Scientist: The target is a TY-Chap central domain-containing protein from Gordonia: MANVDAVKSKVQEFLVSNLNNVGLTKDGFTIRNGSAQIFVSVRQWGDKDTLVKFEVPVLFDVPRSPELYEYIAFHASDWVFGTIGLNASDEDPGKVVITLEHSLQGDYLDEPELMEAVRLLAQIGDKIDDELKSQFGGTRFHEDD

The starting antibody Fv, numbered sequentially along each chain, is: VH: DVQLKQSGPGLVQPSQSLSITCTVSGFSLSLYAVHWVRQSPGKGLEWLGVIEPMGTAIYNAAFISRLTISKDNSKSQVFFKMNSLQANDTGIYYCGREDSKYNILYWGQGTSVTVSS VL: DIQMTQTTSSLSASLGDRVTISCRASQDVDNYLNWYQQKPDGTVKLLIYYASNLQSGVPSRFSGSGSGTDYSLTISNLEQEDIATYFCQQLYKFPYTFGGGTKLEIK

Structure prediction before any mutation:
Amino acid sequence: MANVDAVKSKVQEFLVSNLNNVGLTKDGFTIRNGSAQIFVSVRQWGDKDTLVKFEVPVLFDVPRSPELYEYIAFHASDWVFGTIGLNASDEDPGKVVITLEHSLQGDYLDEPELMEAVRLLAQIGDKIDDELKSQFGGTRFHEDD
Amino acid sequence: DVQLKQSGPGLVQPSQSLSITCTVSGFSLSLYAVHWVRQSPGKGLEWLGVIEPMGTAIYNAAFISRLTISKDNSKSQVFFKMNSLQANDTGIYYCGREDSKYNILYWGQGTSVTVSS
Amino acid sequence: DIQMTQTTSSLSASLGDRVTISCRASQDVDNYLNWYQQKPDGTVKLLIYYASNLQSGVPSRFSGSGSGTDYSLTISNLEQEDIATYFCQQLYKFPYTFGGGTKLEIK
Repeated sequence: MANVDAVKSKVQEFLVSNLNNVGLTKDGFTIRNGSAQIFVSVRQWGDKDTLVKFEVPVLFDVPRSPELYEYIAFHASDWVFGTIGLNASDEDPGKVVITLEHSLQGDYLDEPELMEAVRLLAQIGDKIDDELKSQFGGTRFHEDD
Repeated sequence: DVQLKQSGPGLVQPSQSLSITCTVSGFSLSLYAVHWVRQSPGKGLEWLGVIEPMGTAIYNAAFISRLTISKDNSKSQVFFKMNSLQANDTGIYYCGREDSKYNILYWGQGTSVTVSS
Repeated sequence: DIQMTQTTSSLSASLGDRVTISCRASQDVDNYLNWYQQKPDGTVKLLIYYASNLQSGVPSRFSGSGSGTDYSLTISNLEQEDIATYFCQQLYKFPYTFGGGTKLEIK
């Protein structure tokens, strides 16, 4: 049965037991560690299910280009965990944000599965930002001015 | 030049809401987080929360039920709204820009808030 | 929440003195500890970050030290412009709590 509050409490317990940098948001949690940031939200999915969604902003202020769109179209799903995609920039219509996203069903989620997803998404996010920054530009989260 | 300029009411009635706008210049809100901190006679400095470049805010659990931090990147504005003010919410409210090491480096001038009975 | 304690709330010293302000955390904060200066007009500046790193533009007479739960800010050769209240802040765990402050006066 879907119980967003119960799953959110479980996720919080697992995260704070393993990490010291867990922040509380209206929708869930965030993890601030080094150059990577992971947003974790807990949502109802249909009548009976719960979804735990991960969002990792990889690169900001990336110029739009046909080459970027083609890369995303063919390579978004190259990784075992997560799918890369593009989000529009509110301030600059010529720029996008590259994000890594992943979802898990929440109702039966246990601590090893949650923490493995967090670890893998952080590793993949770091790997993607090096590769994609060299090809397409952009700025890492909290990178130098 | 990095600047944070604050506006908002100075006098608020009990149970009413406080709204403060932090208008920034010299940096993009899509790249830098902005913190909120208040200073009160009884509790000193309290960290209230931070809004991230992506627009999600992190809150101090003690305030999350009545505090909302939001922003409009295109207007270079960060919004602070706190409901159900009481006398002990009297103090000076600051916004501040985070640096690359998560420190609050640049501070606004502060907004003095008095909650009178 | 991590409690940050500055047991000395007010400190009086003479120009040229060396003063030390203490800050104690309720648990190990792994050097994620900042020092801020608040002038009487309310202006706040970052002085020290990560326990001992001097922020750019801050005079070298300011220094930070300590580890674990015990940290200190030292001001050597005290100057008139150092009249202010000094706060520590931990950045180890949310919420990022502050110490109660130490007001420095010149006598």

Colleague: All structures and binding effects here are predicted, not measured.

Scientist: The first trial is H:p.Thr56Tyr, in heavy-chain CDR-H2. Does this variant hold the target more tightly?

Colleague: The prediction says yes. H:Thr56 packs against target Thr25 and Phe39. Tyrosine leaves Thr25, keeps Phe39 and hydrogen-bonds to target Glu55, probably thanks to its longer reach. This becomes the working design.

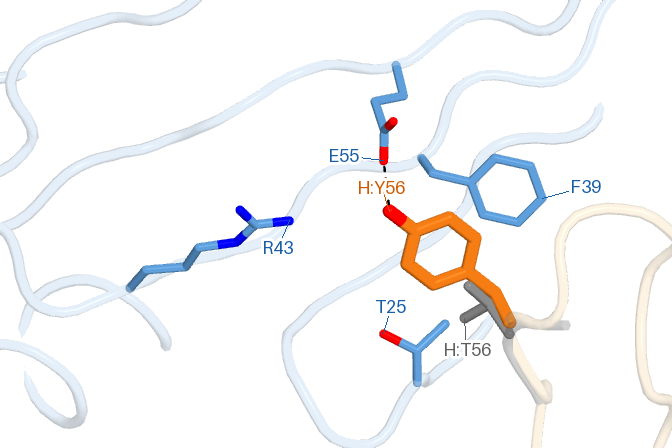
H:p.Thr56Tyr, with the old side chain gray, the new one orange, and target Thr25, Phe39, Arg43 and Glu55 blue. Only one of the repeated predictions is pictured each time, with dashes for its possible hydrogen bonds; a bond that most other predictions lack is treated as absent in the text.

Scientist: Would H:p.Ser28Leu in CDR-H1 with H:p.Tyr59Asn in CDR-H2 strengthen the grip?

Colleague: No, predicted binding weakens greatly. H:Ser28 hydrogen-bonds to target Glu91, while H:Tyr59 pairs backbones with target Leu24 and rests against Lys26. The variant cannot be placed confidently, so its contacts are unknown, and either substitution could be responsible.

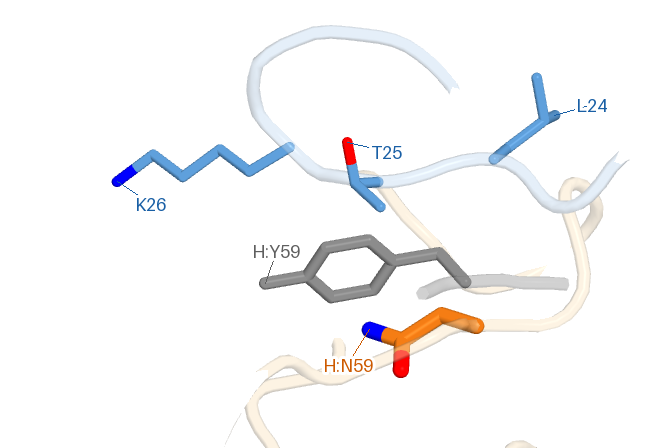
H:p.Tyr59Asn with target Leu24, Thr25 and Lys26.

Scientist: Imagine the working design with H:p.Tyr102Asp in CDR-H3 and L:p.Tyr32Lys in light-chain CDR-L1. How would affinity compare?

Colleague: Predicted affinity is higher. H:Tyr102 lies against target Arg32 and His142 and hydrogen-bonds to the Gly34 backbone; aspartate instead makes a salt bridge with Arg32. L:Tyr32 has no steady contact, whereas lysine bridges to target Asp145. Complementary charges plausibly help, though neither substitution is isolated. Both are carried forward.

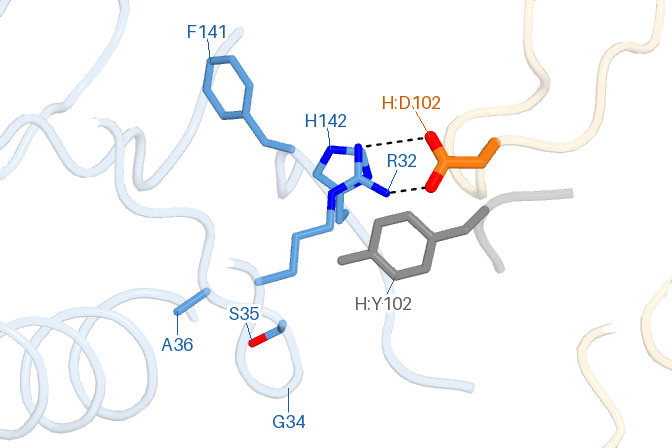
H:p.Tyr102Asp with target Arg32, Gly34 and His142.

Scientist: Does a variant with H:p.Leu31Ile in CDR-H1 and H:p.Ser100Ile in CDR-H3 hold on more tightly?

Colleague: Seemingly not; its modelled grip stays similar. H:Ile31 keeps leucine's contact with target Phe60 but loses Asp61. H:Ser100 only grazes target Phe141, His142 and Glu143, while isoleucine there leans on Asp145. Neither is kept.

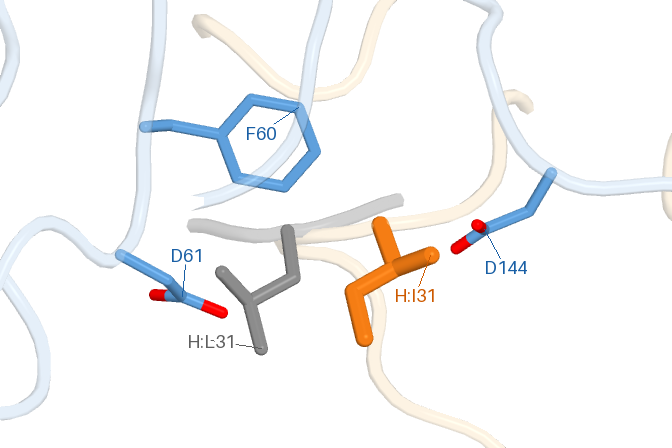
H:p.Leu31Ile with target Phe60, Asp61 and Asp144.

Scientist: Would H:p.Ile58Thr in CDR-H2 strengthen binding?

Colleague: No, computed binding stays roughly where it is. Threonine, also beta-branched but smaller, retains target Gly23 and Thr30 and loses Phe39. H:Glu52 loses its salt bridge to target Arg32 but meets Phe141, and H:Pro53 meets target Phe60. These changes may cancel out. The working design stands.

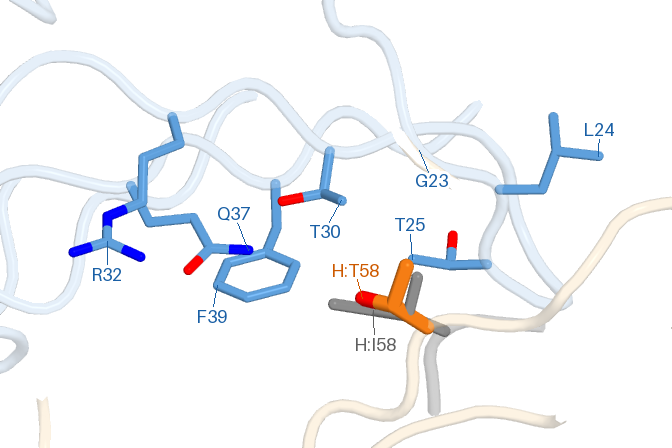
H:p.Ile58Thr with target Gly23, Thr30, Arg32 and Phe39.

Scientist: Suppose the only difference is H:p.Leu31Ile. How would affinity compare?

Colleague: It is predicted to be comparable, and the substitution is left out. Leucine sits against target Phe60 and Asp61, while isoleucine merely brushes Asp61, suggesting this packing contributes little.

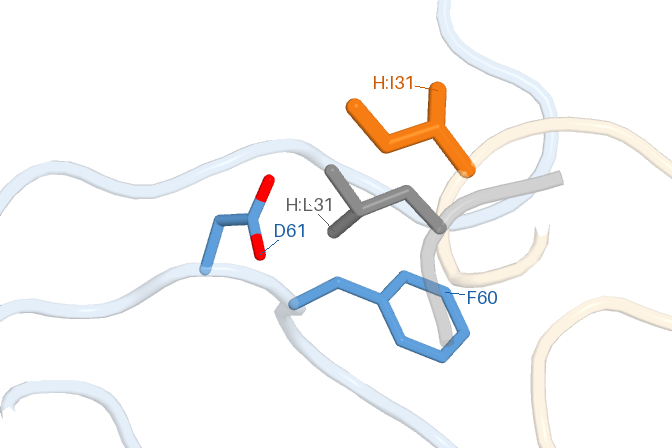
H:p.Leu31Ile with target Phe60 and Asp61.

Scientist: Does combining H:p.Tyr59Phe with L:p.Tyr50Glu in CDR-L2 tighten the hold?

Colleague: Apparently not; the predicted hold is similar. H:Phe59 preserves the backbone bond to target Leu24 and the packing against Lys26, so the hydroxyl looks dispensable. L:Tyr50 hardly reaches target Asp145, and glutamate finds no steady partner. Neither is adopted.

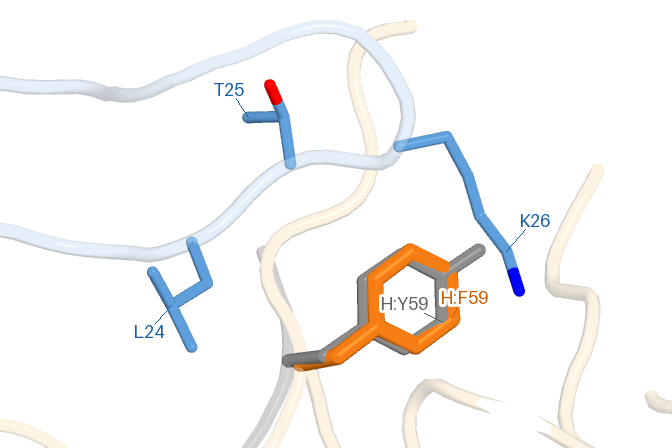
H:p.Tyr59Phe with target Leu24, Thr25 and Lys26.

Scientist: Would H:p.Ala57Lys together with H:p.Ile58Thr, both in CDR-H2, strengthen the grip?

Colleague: Yes, predicted binding strengthens, and both join the working design. H:Thr58 again keeps target Gly23 and Thr30 without Phe39, and H:Glu52 again trades target Arg32 for Phe141. H:Pro53 and H:Met54 gain contact with target Phe60. Since threonine alone changes little, lysine seems to make the difference, at least in this pairing. Its contacts don't explain why: like alanine, it only skims target Leu24 and Thr25.

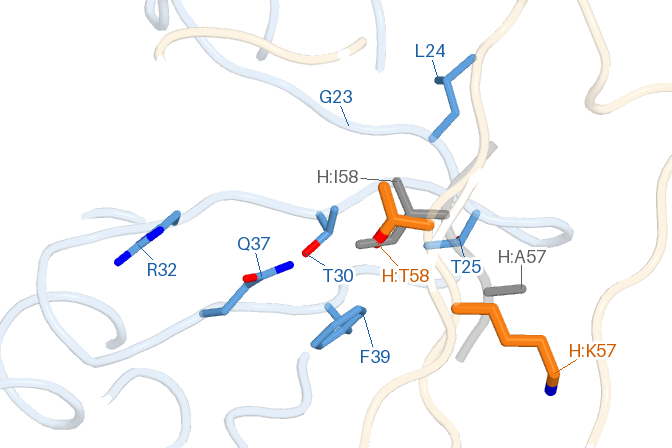
H:p.Ala57Lys and H:p.Ile58Thr with target Gly23, Leu24, Thr25, Thr30 and Phe39.

Scientist: Imagine adding H:p.Glu52Thr in CDR-H2 and H:p.Asp102Val in CDR-H3. What happens to affinity?

Colleague: Computed affinity is far lower. H:Thr52 scarcely reaches target Phe141, where glutamate packs. Uncharged H:Val102 loses the salt bridge to target Arg32 and just grazes Asp144. Packing against target Pro57, Phe60 and Asp61 also thins. The lost charge pair is a plausible cause, but this trial cannot separate the substitutions.

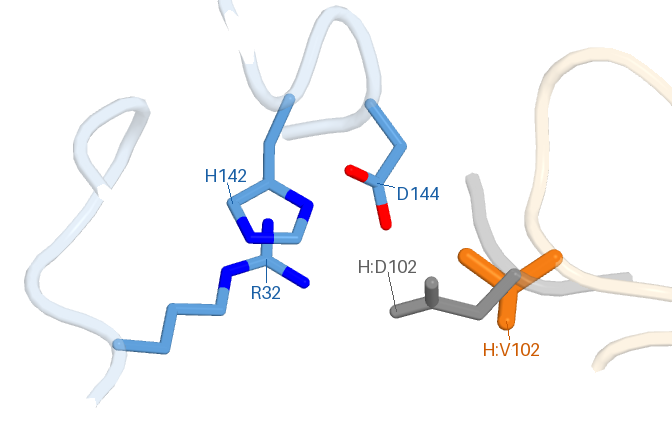
H:p.Asp102Val with target Arg32, His142 and Asp144.

Scientist: Does the variant with H:p.Ser100Asn and, in CDR-L3, L:p.Phe94Gln hold on more tightly?

Colleague: Seemingly not; its predicted grip loosens sharply. In the working design, H:Ser100 pairs backbones with target Glu143; asparagine only brushes target Arg32 and Asp144. L:Gln94 keeps a backbone hydrogen bond to target Asn21 but loses the ring's packing against Asn21 and Gly23. The binder also shifts, so either original residue may help seat it.

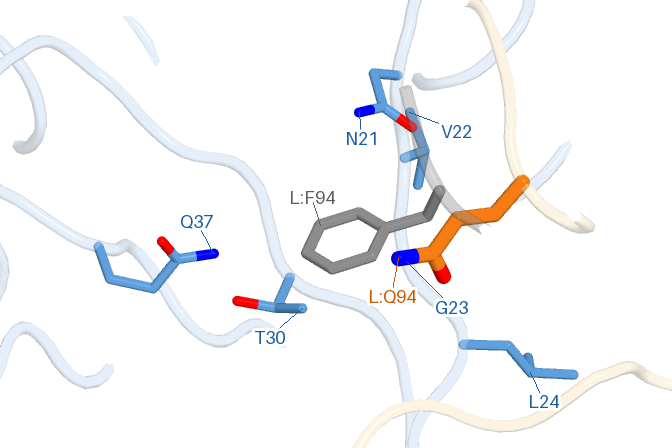
L:p.Phe94Gln with target Asn21, Val22 and Gly23.

Scientist: Would H:p.Tyr56Arg with the framework substitution L:p.Tyr49Leu strengthen binding?

Colleague: No, modelled binding is much weaker, with no reliable placement to inspect. H:Tyr56 contacts target Phe39, Glu55 and Pro57, whereas L:Tyr49 has no steady target contact. Arginine may fit poorly despite the nearby acid, or the framework change may disturb the loops.

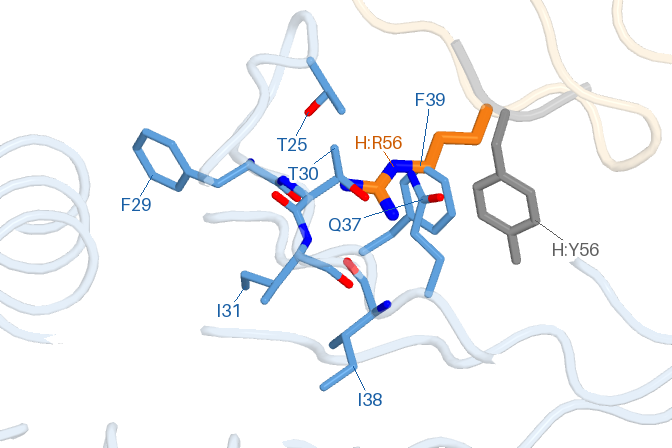
H:p.Tyr56Arg laid onto the earlier design's pose, with target Thr25, Thr30, Gln37 and Phe39.

Scientist: Picture the working design with H:p.Tyr59Leu and, in CDR-L3, L:p.Lys93His. How does affinity compare?

Colleague: It is expected to be far lower. H:Leu59 keeps the backbone bond to target Leu24 but loses Lys26. L:His93 exchanges lysine's contact with target Asn21 for packing and a hydrogen bond at Asn20. An aromatic preference at heavy position 59 would fit the phenylalanine, asparagine and leucine variants, although each carries a second substitution.

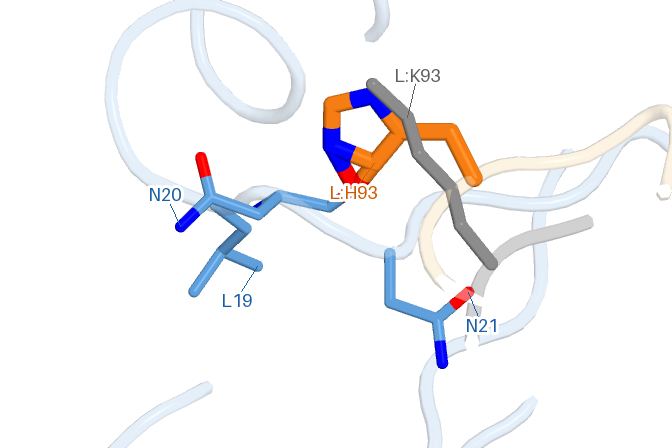
L:p.Lys93His with target Leu19, Asn20 and Asn21.

Scientist: Does the H:p.Tyr56Phe variant hold on more tightly?

Colleague: Seemingly not; its computed grip is much looser. The ring still lies against target Phe39, Glu55 and Pro57, but the hydrogen bond to Glu55 disappears, as does the backbone bond between H:Ser100 and target Glu143. Only a hydroxyl is removed, which suggests its bond to the carboxylate matters greatly.

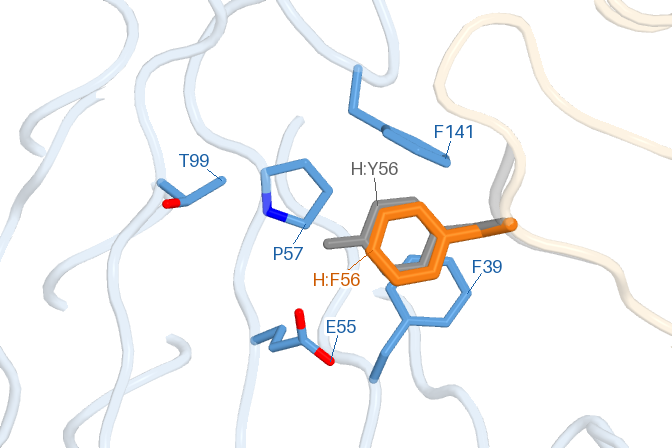
H:p.Tyr56Phe with target Phe39, Glu55 and Pro57.

Scientist: Would H:p.Tyr56Phe combined with L:p.Phe94Ile strengthen the grip?

Colleague: No, predicted binding falls far below the working design's, and no dependable pose emerges. Phenylalanine lacks the hydroxyl for target Glu55, and isoleucine replaces the ring covering target Asn21 and Gly23. The first substitution is costly alone, so the second's effect is unclear.

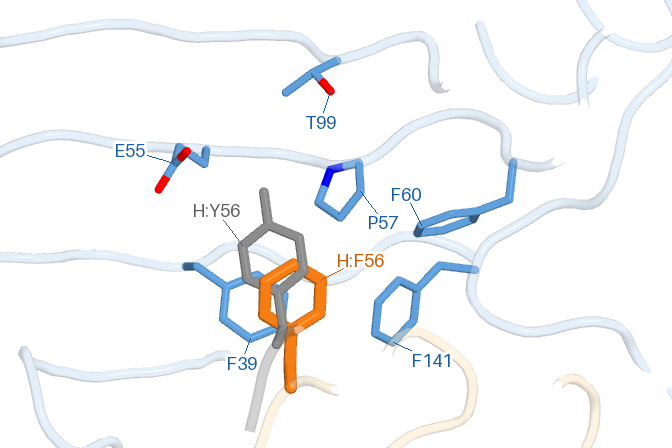
H:p.Tyr56Phe with target Phe39, Glu55, Pro57 and Phe60.

Scientist: Which design comes out best overall?

Colleague: The one carrying H:p.Thr56Tyr, H:p.Ala57Lys, H:p.Ile58Thr, H:p.Tyr102Asp and L:p.Tyr32Lys. It has a confidently modelled interface and is predicted to bind far better than the start: VH: DVQLKQSGPGLVQPSQSLSITCTVSGFSLSLYAVHWVRQSPGKGLEWLGVIEPMGYKTYNAAFISRLTISKDNSKSQVFFKMNSLQANDTGIYYCGREDSKDNILYWGQGTSVTVSS VL: DIQMTQTTSSLSASLGDRVTISCRASQDVDNKLNWYQQKPDGTVKLLIYYASNLQSGVPSRFSGSGSGTDYSLTISNLEQEDIATYFCQQLYKFPYTFGGGTKLEIK

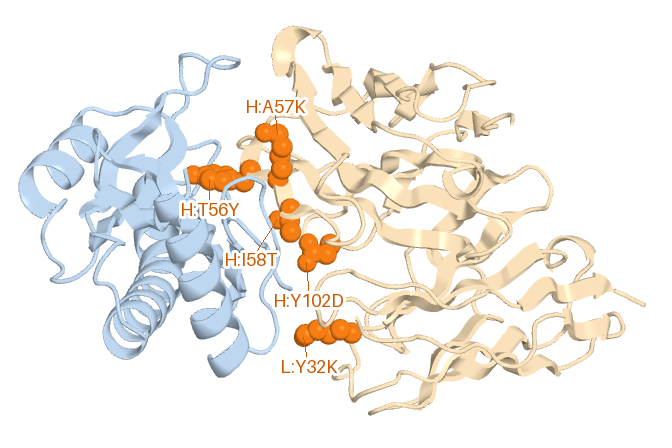
The whole final complex, with the target pale blue, the binder pale orange and side chains differing from the start as orange spheres.

Scientist: What does this target want from a binder?

Colleague: Most clearly, the predictions favor H:Tyr56, with its ring against target Phe39 and Pro57 and its hydroxyl on Glu55. Nearby, H:Pro53 and H:Met54 supply hydrophobic packing around target Phe60, and H:Lys57 is favored alongside H:Thr58.

They also favor the charged pair H:Asp102 and L:Lys32. The aspartate meets target Arg32, although in the final model it is H:Lys101 that bridges to target Asp145. Backbone hydrogen bonds engage target Asn21, Leu24, Lys26 and Glu143.

Above all, they argue against removing the H:Tyr56 hydroxyl. More tentatively, since the evidence comes from paired substitutions, they discourage losing the acid at H:Asp102 or the aromatic rings at H:Tyr59 and L:Phe94.